# Side chains at a minibinder interface with a ribonuclease P protein

The target was the ribonuclease P protein component of Clostridium botulinum.

Target sequence: MKENKIRKNKEFRHVYRRGKSYSNRLLVLYICKNRCNINRLGVSVSKKVGKSVIRNRVKRLIKESYRLNLDENMKKGYDLVFIARNSSNDRDYKDIESALINLLKKAGIYN

Starting binder sequence: ETDEEELRDIKELIEIFLDIFRRMVSEFHNGETSKSRKDVRSMMEDIYDAMVYVMRGGAGDDGKEIPLTKDDEKAIRDFKKEFKKILKDLASN

A model of the two together, with the target as the first chain:
Amino acid sequence: MKENKIRKNKEFRHVYRRGKSYSNRLLVLYICKNRCNINRLGVSVSKKVGKSVIRNRVKRLIKESYRLNLDENMKKGYDLVFIARNSSNDRDYKDIESALINLLKKAGIYN
Amino acid sequence: ETDEEELRDIKELIEIFLDIFRRMVSEFHNGETSKSRKDVRSMMEDIYDAMVYVMRGGAGDDGKEIPLTKDDEKAIRDFKKEFKKILKDLASN
């Protein structure tokens, strides 16, 4: 659903300015509590991660991992921005999901 | 669709991330992080690269960059210069 995505530059800037950050080798997470009872996702993948096919694949893996954990395994009410680090370029779904869950646990929102 | 809300304020985004990077360096020098200097530098570089890509319009689903104005291109060049200064501050003892 479009409401589950951070799309506006102003919304991204708010998360970066006010949010807390957590990181591991594959991902960085910026997270900020919002005033809605839903979670919203933003994903950023740098050009240095790879060519567009690789960047789109990494972006899809992050989005899918998030989607599969959203309803049962995550607290609600947060805006989340994941930034893919360069070392994510050759990782499979299992690696990306483990990295994403690790950050959700560090942020205290994983059930 | 609301293209107006998707307009980038590149200078504001730069200001935000320069503040973030300066804070990361300050936290390292003040002993407020357990990360090594190498880890802090690597994280800053990955974030910087991702944000320049966002500024150039690459965050969209197609990953294609958008032509920037002369002023925005200058702002990104200045961002790189300031980022390099911050990296030098990180390297200082």

All structures and binding outcomes described here were predicted by computation, not measured.

## Around target Y16 and K48

Trial 1 combined F17V, in the binder's first helix, with G60I, in the loop after its second. F17 had rested against target Y16, while G60 had only grazed target K59. The pair was predicted to impair binding, so the starting design remained the running best. No reliable pose emerged to explain why.

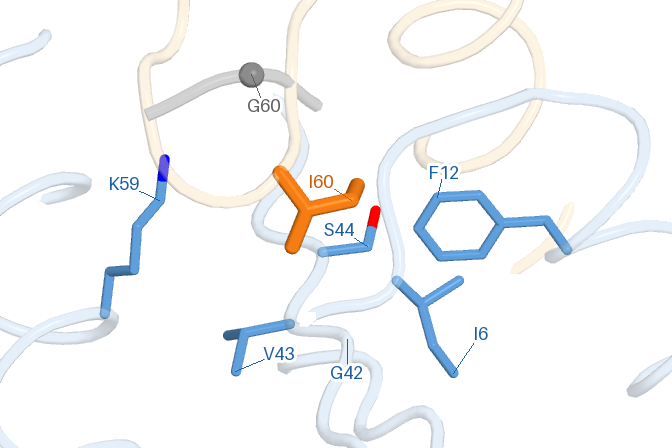
G60I near target F12, S44 and K59, with the old binder laid onto the new pose; the old residue is gray, the new one orange and the target's residues blue. Each close-up shows one of several predicted models, with close polar atoms joined by dashes; the discussion ignores those that don't recur across predictions.

Trial 2 made F17M alone, replacing the same ring beside target Y16. Introducing it raised predicted binding, and it was carried forward. M17 kept that contact, while binder L13 gained target N9 and F12, and binder I20 reached target Y30. Flexible methionine may have let its neighbours settle closer than the rigid ring had.

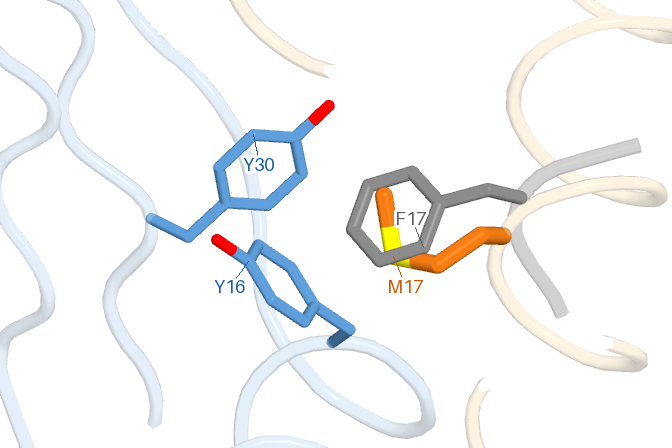
F17M beside target Y16 and Y30.

Trial 3 made D49N in the second helix, where D49 had touched target S46 and formed a salt bridge with target K48. The binder's modelled hold loosened, and the substitution was dropped. N49 still lay against K48, but its neutral amide could not pair charges with it, a likely cost in this pose.

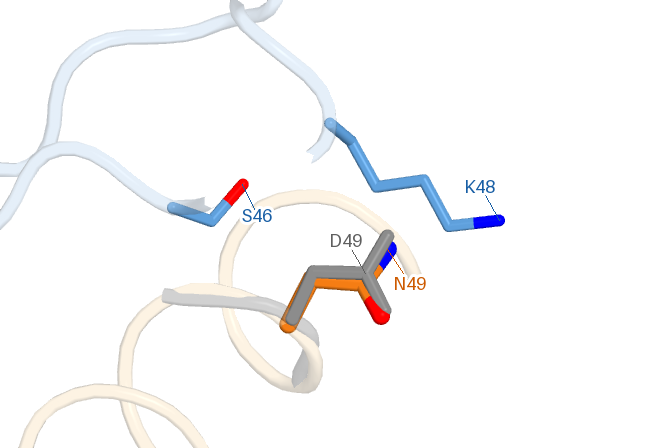
D49N beside target S46 and K48.

Trial 4 paired I10Y in the first helix with V54F in the second. I10 had brushed target N9, and V54 had leaned on target F12. The pair was expected to leave binding about as it was, and was not kept. Y10 met N9 and F54 retained F12, but binder L13 lost both partners, suggesting an exchange of contacts with little net benefit.

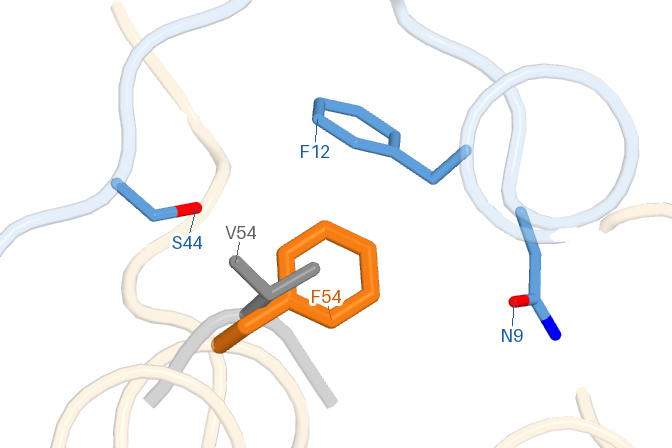
V54F among target N9, F12 and S44.

## The two helices and their partners

Trial 5 made D46E and A50T in the second helix. D46 had formed a salt bridge with target R85; A50 had touched target S44 and S46. The pair left predicted affinity about the same and was set aside. E46 kept the bridge and added hydrogen bonds to target N86, while T50 met target S44 and I83. Losses elsewhere may have offset these gains.

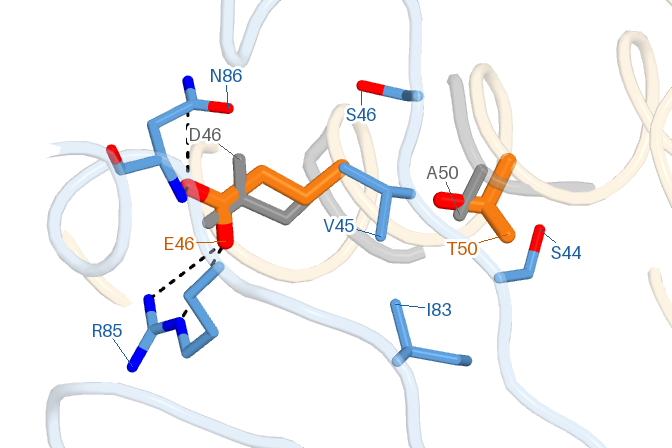
D46E and A50T with target S44, I83, R85 and N86.

Trial 6 combined I10Y, again close to target N9, with M51L in the second helix, where methionine had lain against target F12 and Y16. Together they severely impaired predicted binding and were rejected. Y10 met N9, but L51 found no lasting partner. Branched leucine may have fitted poorly against the aromatic rings, although neither substitution was tested alone.

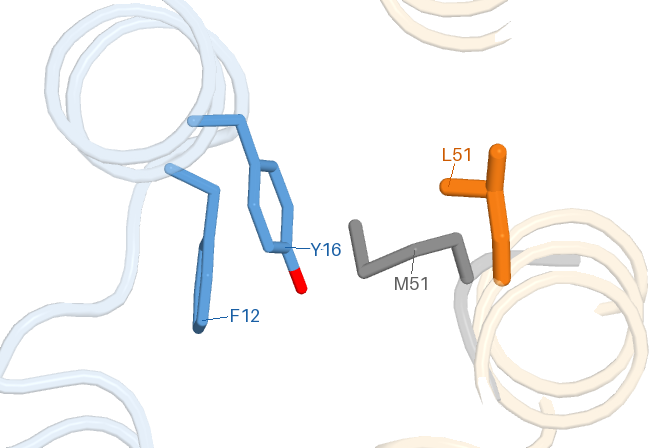
M51L beside target F12 and Y16.

Trial 7 made M43D and E45Q in the second helix. M43 had covered target S23 and V28, and E45 had skimmed target K48. Introducing the pair sharply lowered predicted binding, so the running best stood. The binder could not be placed reliably. Burying a charge against nonpolar V28 was one plausible penalty, but E45Q could also have contributed.

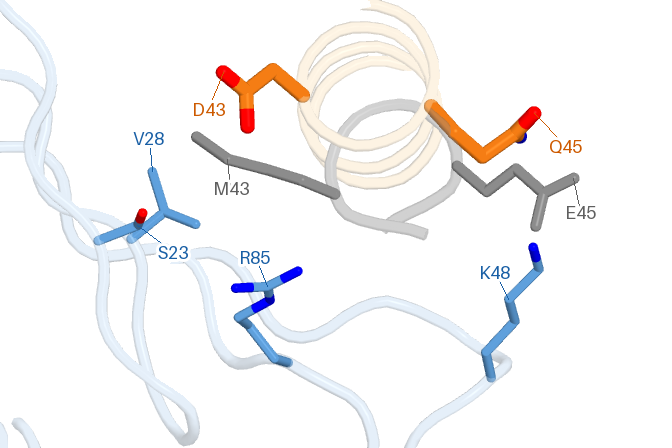
M43D and E45Q with target S23, V28, K48 and R85.

Trial 8 combined E6R in the first helix with D49N. E6 had lacked a stable target contact, while D49 had touched target S46 and paired with target K48. The modelled hold tightened greatly, and both substitutions entered the running best.

R6 only grazed target R13, and N49 rested against K48. The pose shifted, however, and binder E1 and D9 formed salt bridges with target R13 and R17, respectively. Since D49N alone had hurt, E6R made the difference in its presence, probably by favoring a new seating of the binder more than through any contact of its own.

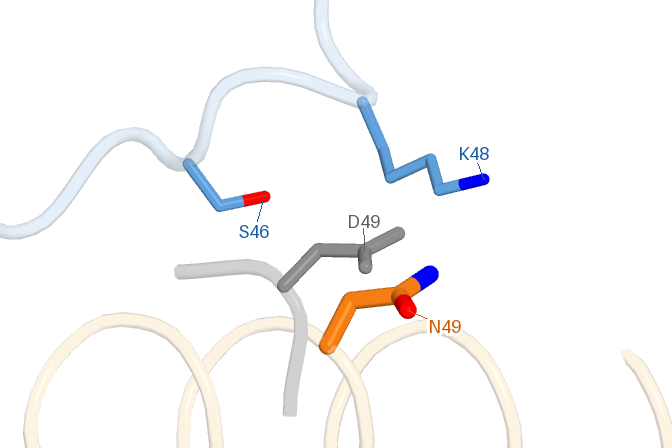
D49N with target S46 and K48.

## The loop and the face of the second helix

Trial 9 made G60Y in the loop, where the glycine backbone now hydrogen-bonded to target N9. It was expected to weaken binding and was discarded. Y60 spread across target R7, N9 and F12, but the backbone bonds to N9 from binder positions 57 and 60 disappeared. Glycine may have allowed a loop shape that tyrosine could not.

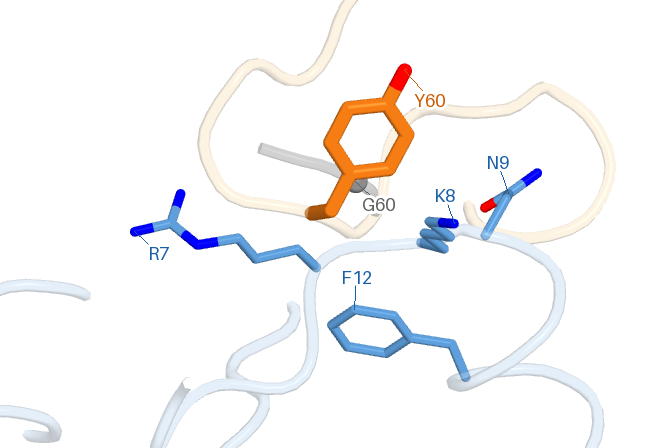
G60Y among target R7, K8, N9 and F12.

Trial 10 made A50G, removing the methyl group of a residue seated against target I83. This compromised predicted affinity, so alanine stayed. G50 made a backbone hydrogen bond to target S44, and the pose shifted, breaking the salt bridges that binder E1 and D9 had gained. The methyl probably helped position the helix; glycine also tends to destabilize helices.

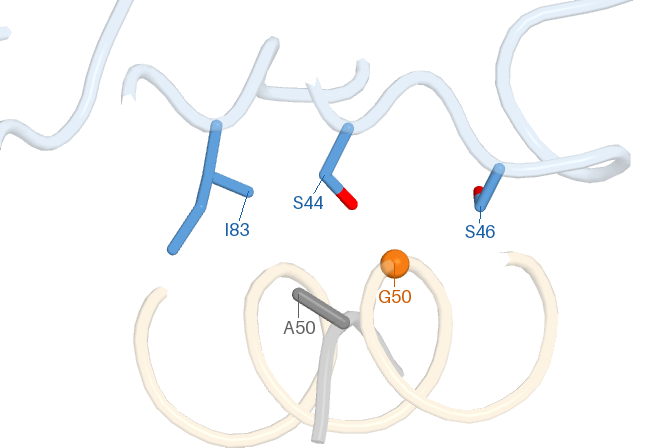
A50G beside target S44, S46 and I83.

## Around target R13, R17 and R85

Trial 11 combined E12K in the first helix with D46Y. E12 had formed salt bridges with target R17 and R18, and D46 with target R85. The pair greatly impaired predicted binding and was rejected. K12 still touched R17, and Y46 lay against R85 and N86, but their salt bridges were gone. Losing charge pairing on both helices was the likely cause, though the two effects could not be separated.

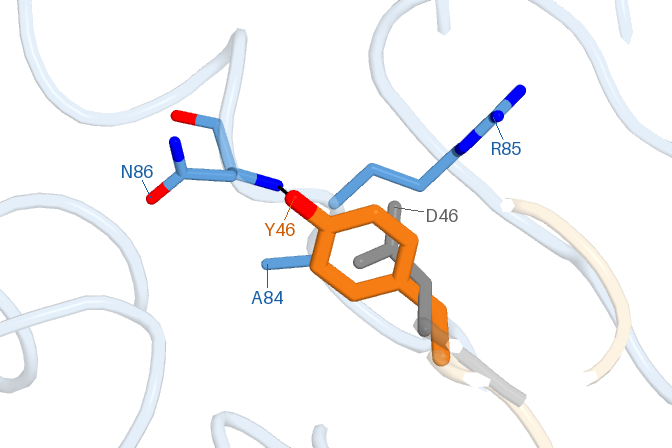
D46Y beside target A84, R85 and N86.

Trial 12 made I16V in the first helix and M43L in the second. I16 had contacted target R17, and M43 target S23 and R85. Introducing them slightly raised predicted binding, and both were carried forward. L43 kept the same partners, while the shorter V16 only brushed target Y16 and R17. These contacts did not explain the small gain.

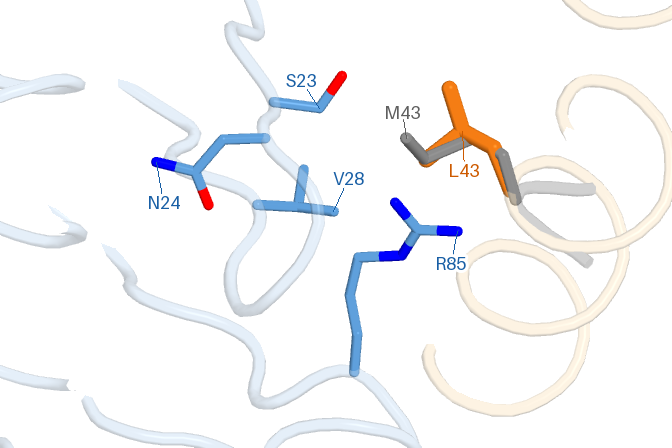
M43L among target S23, N24, V28 and R85.

Trial 13 paired V54N with A59R in the loop. V54 had nestled among target N9, F12, R13 and Y16; A59 had touched F12 and bonded to N9 through its backbone. The modelled hold loosened slightly, and neither was kept. N54 hydrogen-bonded to target N9 and R13, and R59 to the backbone of target R7, but both left F12. The new polar bonds perhaps failed to repay the lost nonpolar packing.

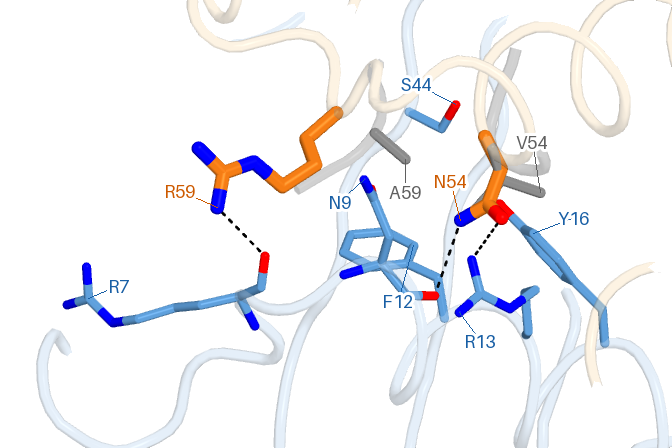
V54N and A59R with target R7, N9, F12, R13 and Y16.

Trial 14 made R6W and I10D at first-helix positions that had each lightly touched target R13. The pair was expected to weaken binding and was dropped. W6 lay against R13 and D10 formed a salt bridge with it, but binder D9 lost its bridge to target R17, and binder V54 left target N9 and F12. The local gains apparently came at the wider interface's expense.

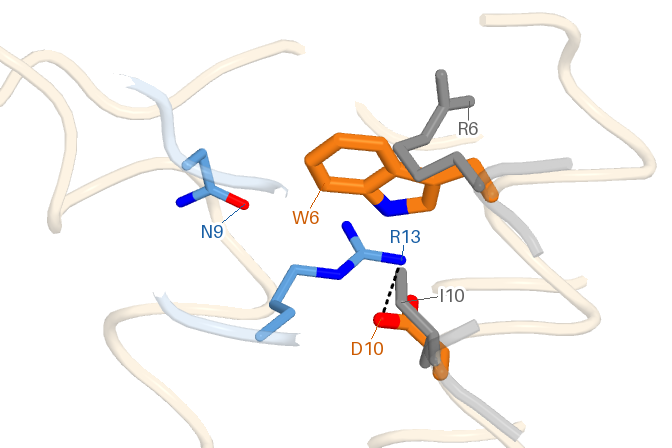
R6W and I10D beside target N9 and R13.

## Along target I83 and the aromatic patch

Trial 15 combined D39E in the second helix with A50G. D39 had grazed target R85, and A50 had sat against target I83. The pair compromised predicted affinity and was not retained. E39 still only skimmed R85, while G50 bonded to target S44 through its backbone. The pose shifted and first-helix salt bridges broke, echoing trial 10.

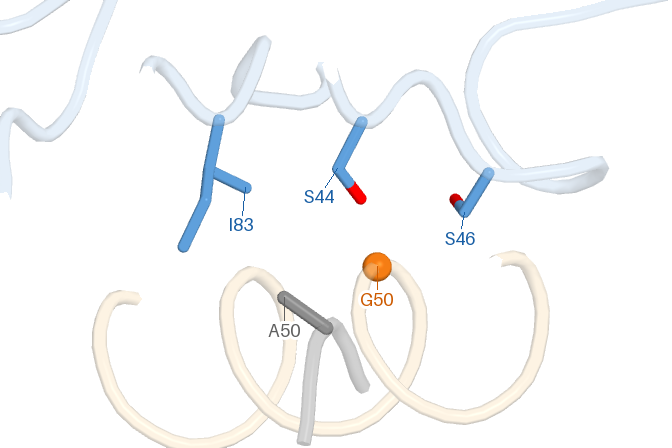
A50G with target S44, S46 and I83.

Trial 16 made A50G alone on the same running best, again trimming the residue beside target I83. It slightly impaired predicted binding, so A50 remained. The bond to target S44 and the shift recurred, with binder D9 losing its bridges to target R13 and R17. Glycine alone therefore seemed sufficient to reseat the binder.

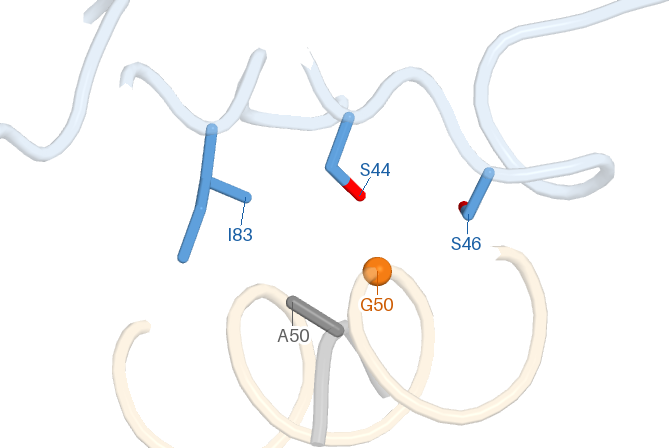
A50G near target S44, S46 and I83.

Trial 17 made M51A, shortening a side chain that had reached target Y16 and Y30. Introducing it left predicted binding roughly intact, and the running best was unchanged. A51 had no lasting contact, and the pose shifted, trading salt bridges from binder E1 and D9 for one between binder E12 and target R13. Methionine thus appeared dispensable here, so the drop in trial 6 may have reflected leucine's shape, the accompanying I10Y or the earlier pose.

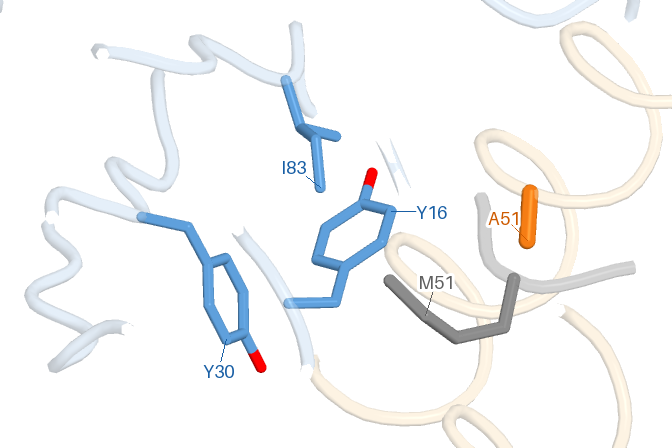
M51A beside target Y16, Y30 and I83.

Trial 18 made S42E and V54T in the second helix. S42 had hydrogen-bonded to target R85, and V54 had touched target N9, F12, R13 and Y16. The modelled hold was essentially unchanged, and the pair was set aside. E42 only grazed R85, and T54 kept just Y16. An acid placed near an arginine evidently did not guarantee a salt bridge.

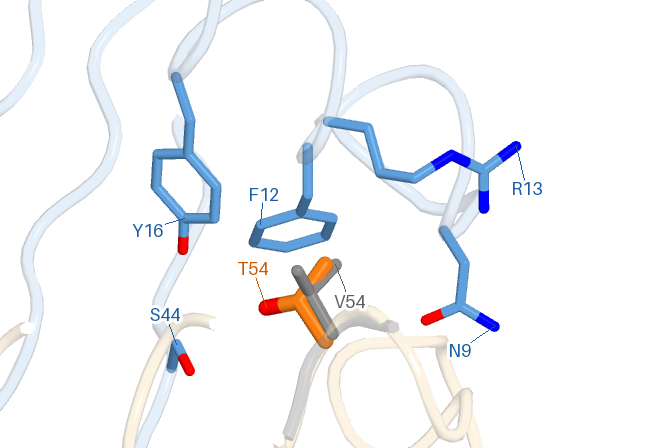
V54T among target N9, F12, R13 and Y16.

Trial 19 made V54T alone, replacing the valine amid those same target residues. It was expected to leave binding about as it was, and valine stayed. T54 again retained only Y16, while binder D61 switched its salt bridge from target R7 to K5. Threonine's valine-like shape may explain why it was tolerated.

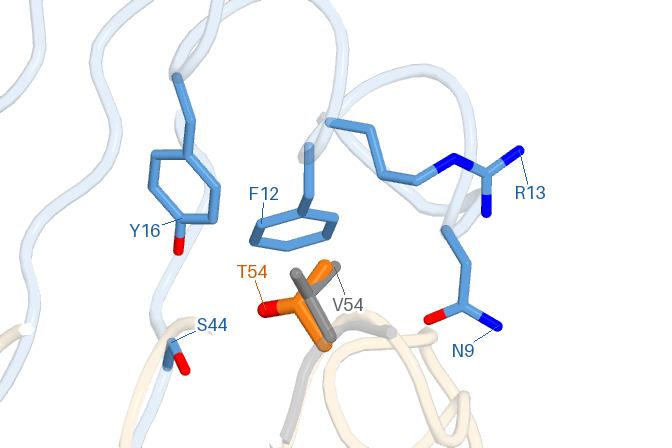
V54T with target N9, F12, R13, Y16 and S44.

## The whole interface

The best design overall came from trial 12. It carried E6R, I16V, F17M, M43L and D49N, and was predicted to bind far better than the start, with a confidently modelled interface.

Final binder sequence: ETDEERLRDIKELIEVMLDIFRRMVSEFHNGETSKSRKDVRSLMEDIYNAMVYVMRGGAGDDGKEIPLTKDDEKAIRDFKKEFKKILKDLASN

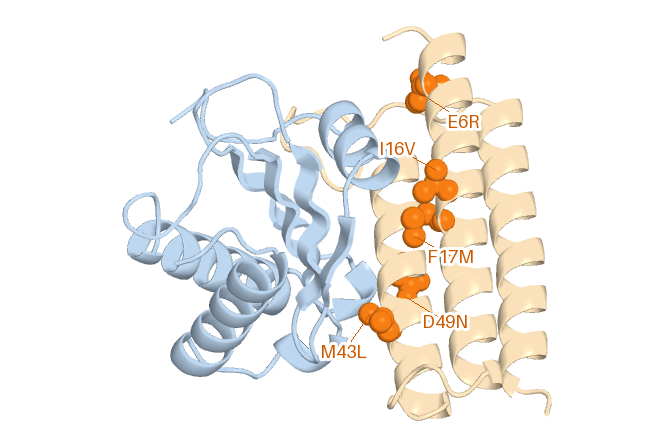
The final complex, with the target pale blue, the binder pale orange and side chains that differ from the start as orange spheres.

The predictions favored acidic binder residues aligned with the target's arginines: E1, D9 and E12 facing target R13 and R17, D46 facing target R85, and D61 facing target R7. Placement mattered more than added charge, since variants with extra acids at binder positions 10 or 42 brought no gain. Neutral N49 was favored only alongside R6.

Between the charged sites, they favored nonpolar binder side chains: methionine at 17, leucine or methionine at 43, and alanine at 50 against target I83. Binder Y53 covered target V45 and S46, while M51 and V54 met the aromatic patch around target Y16 and tolerated alanine and threonine, respectively. In the loop, G57, A59 and G60 offered backbone hydrogen bonds to target N9.

The predictions argued against glycine at binder position 50 and tyrosine at 60. With less certainty, because the substitutions came in pairs, they also disfavored aspartate at 43, leucine at 51, polar replacements at 54 and 59 together, and giving up the acids at 12 and 46.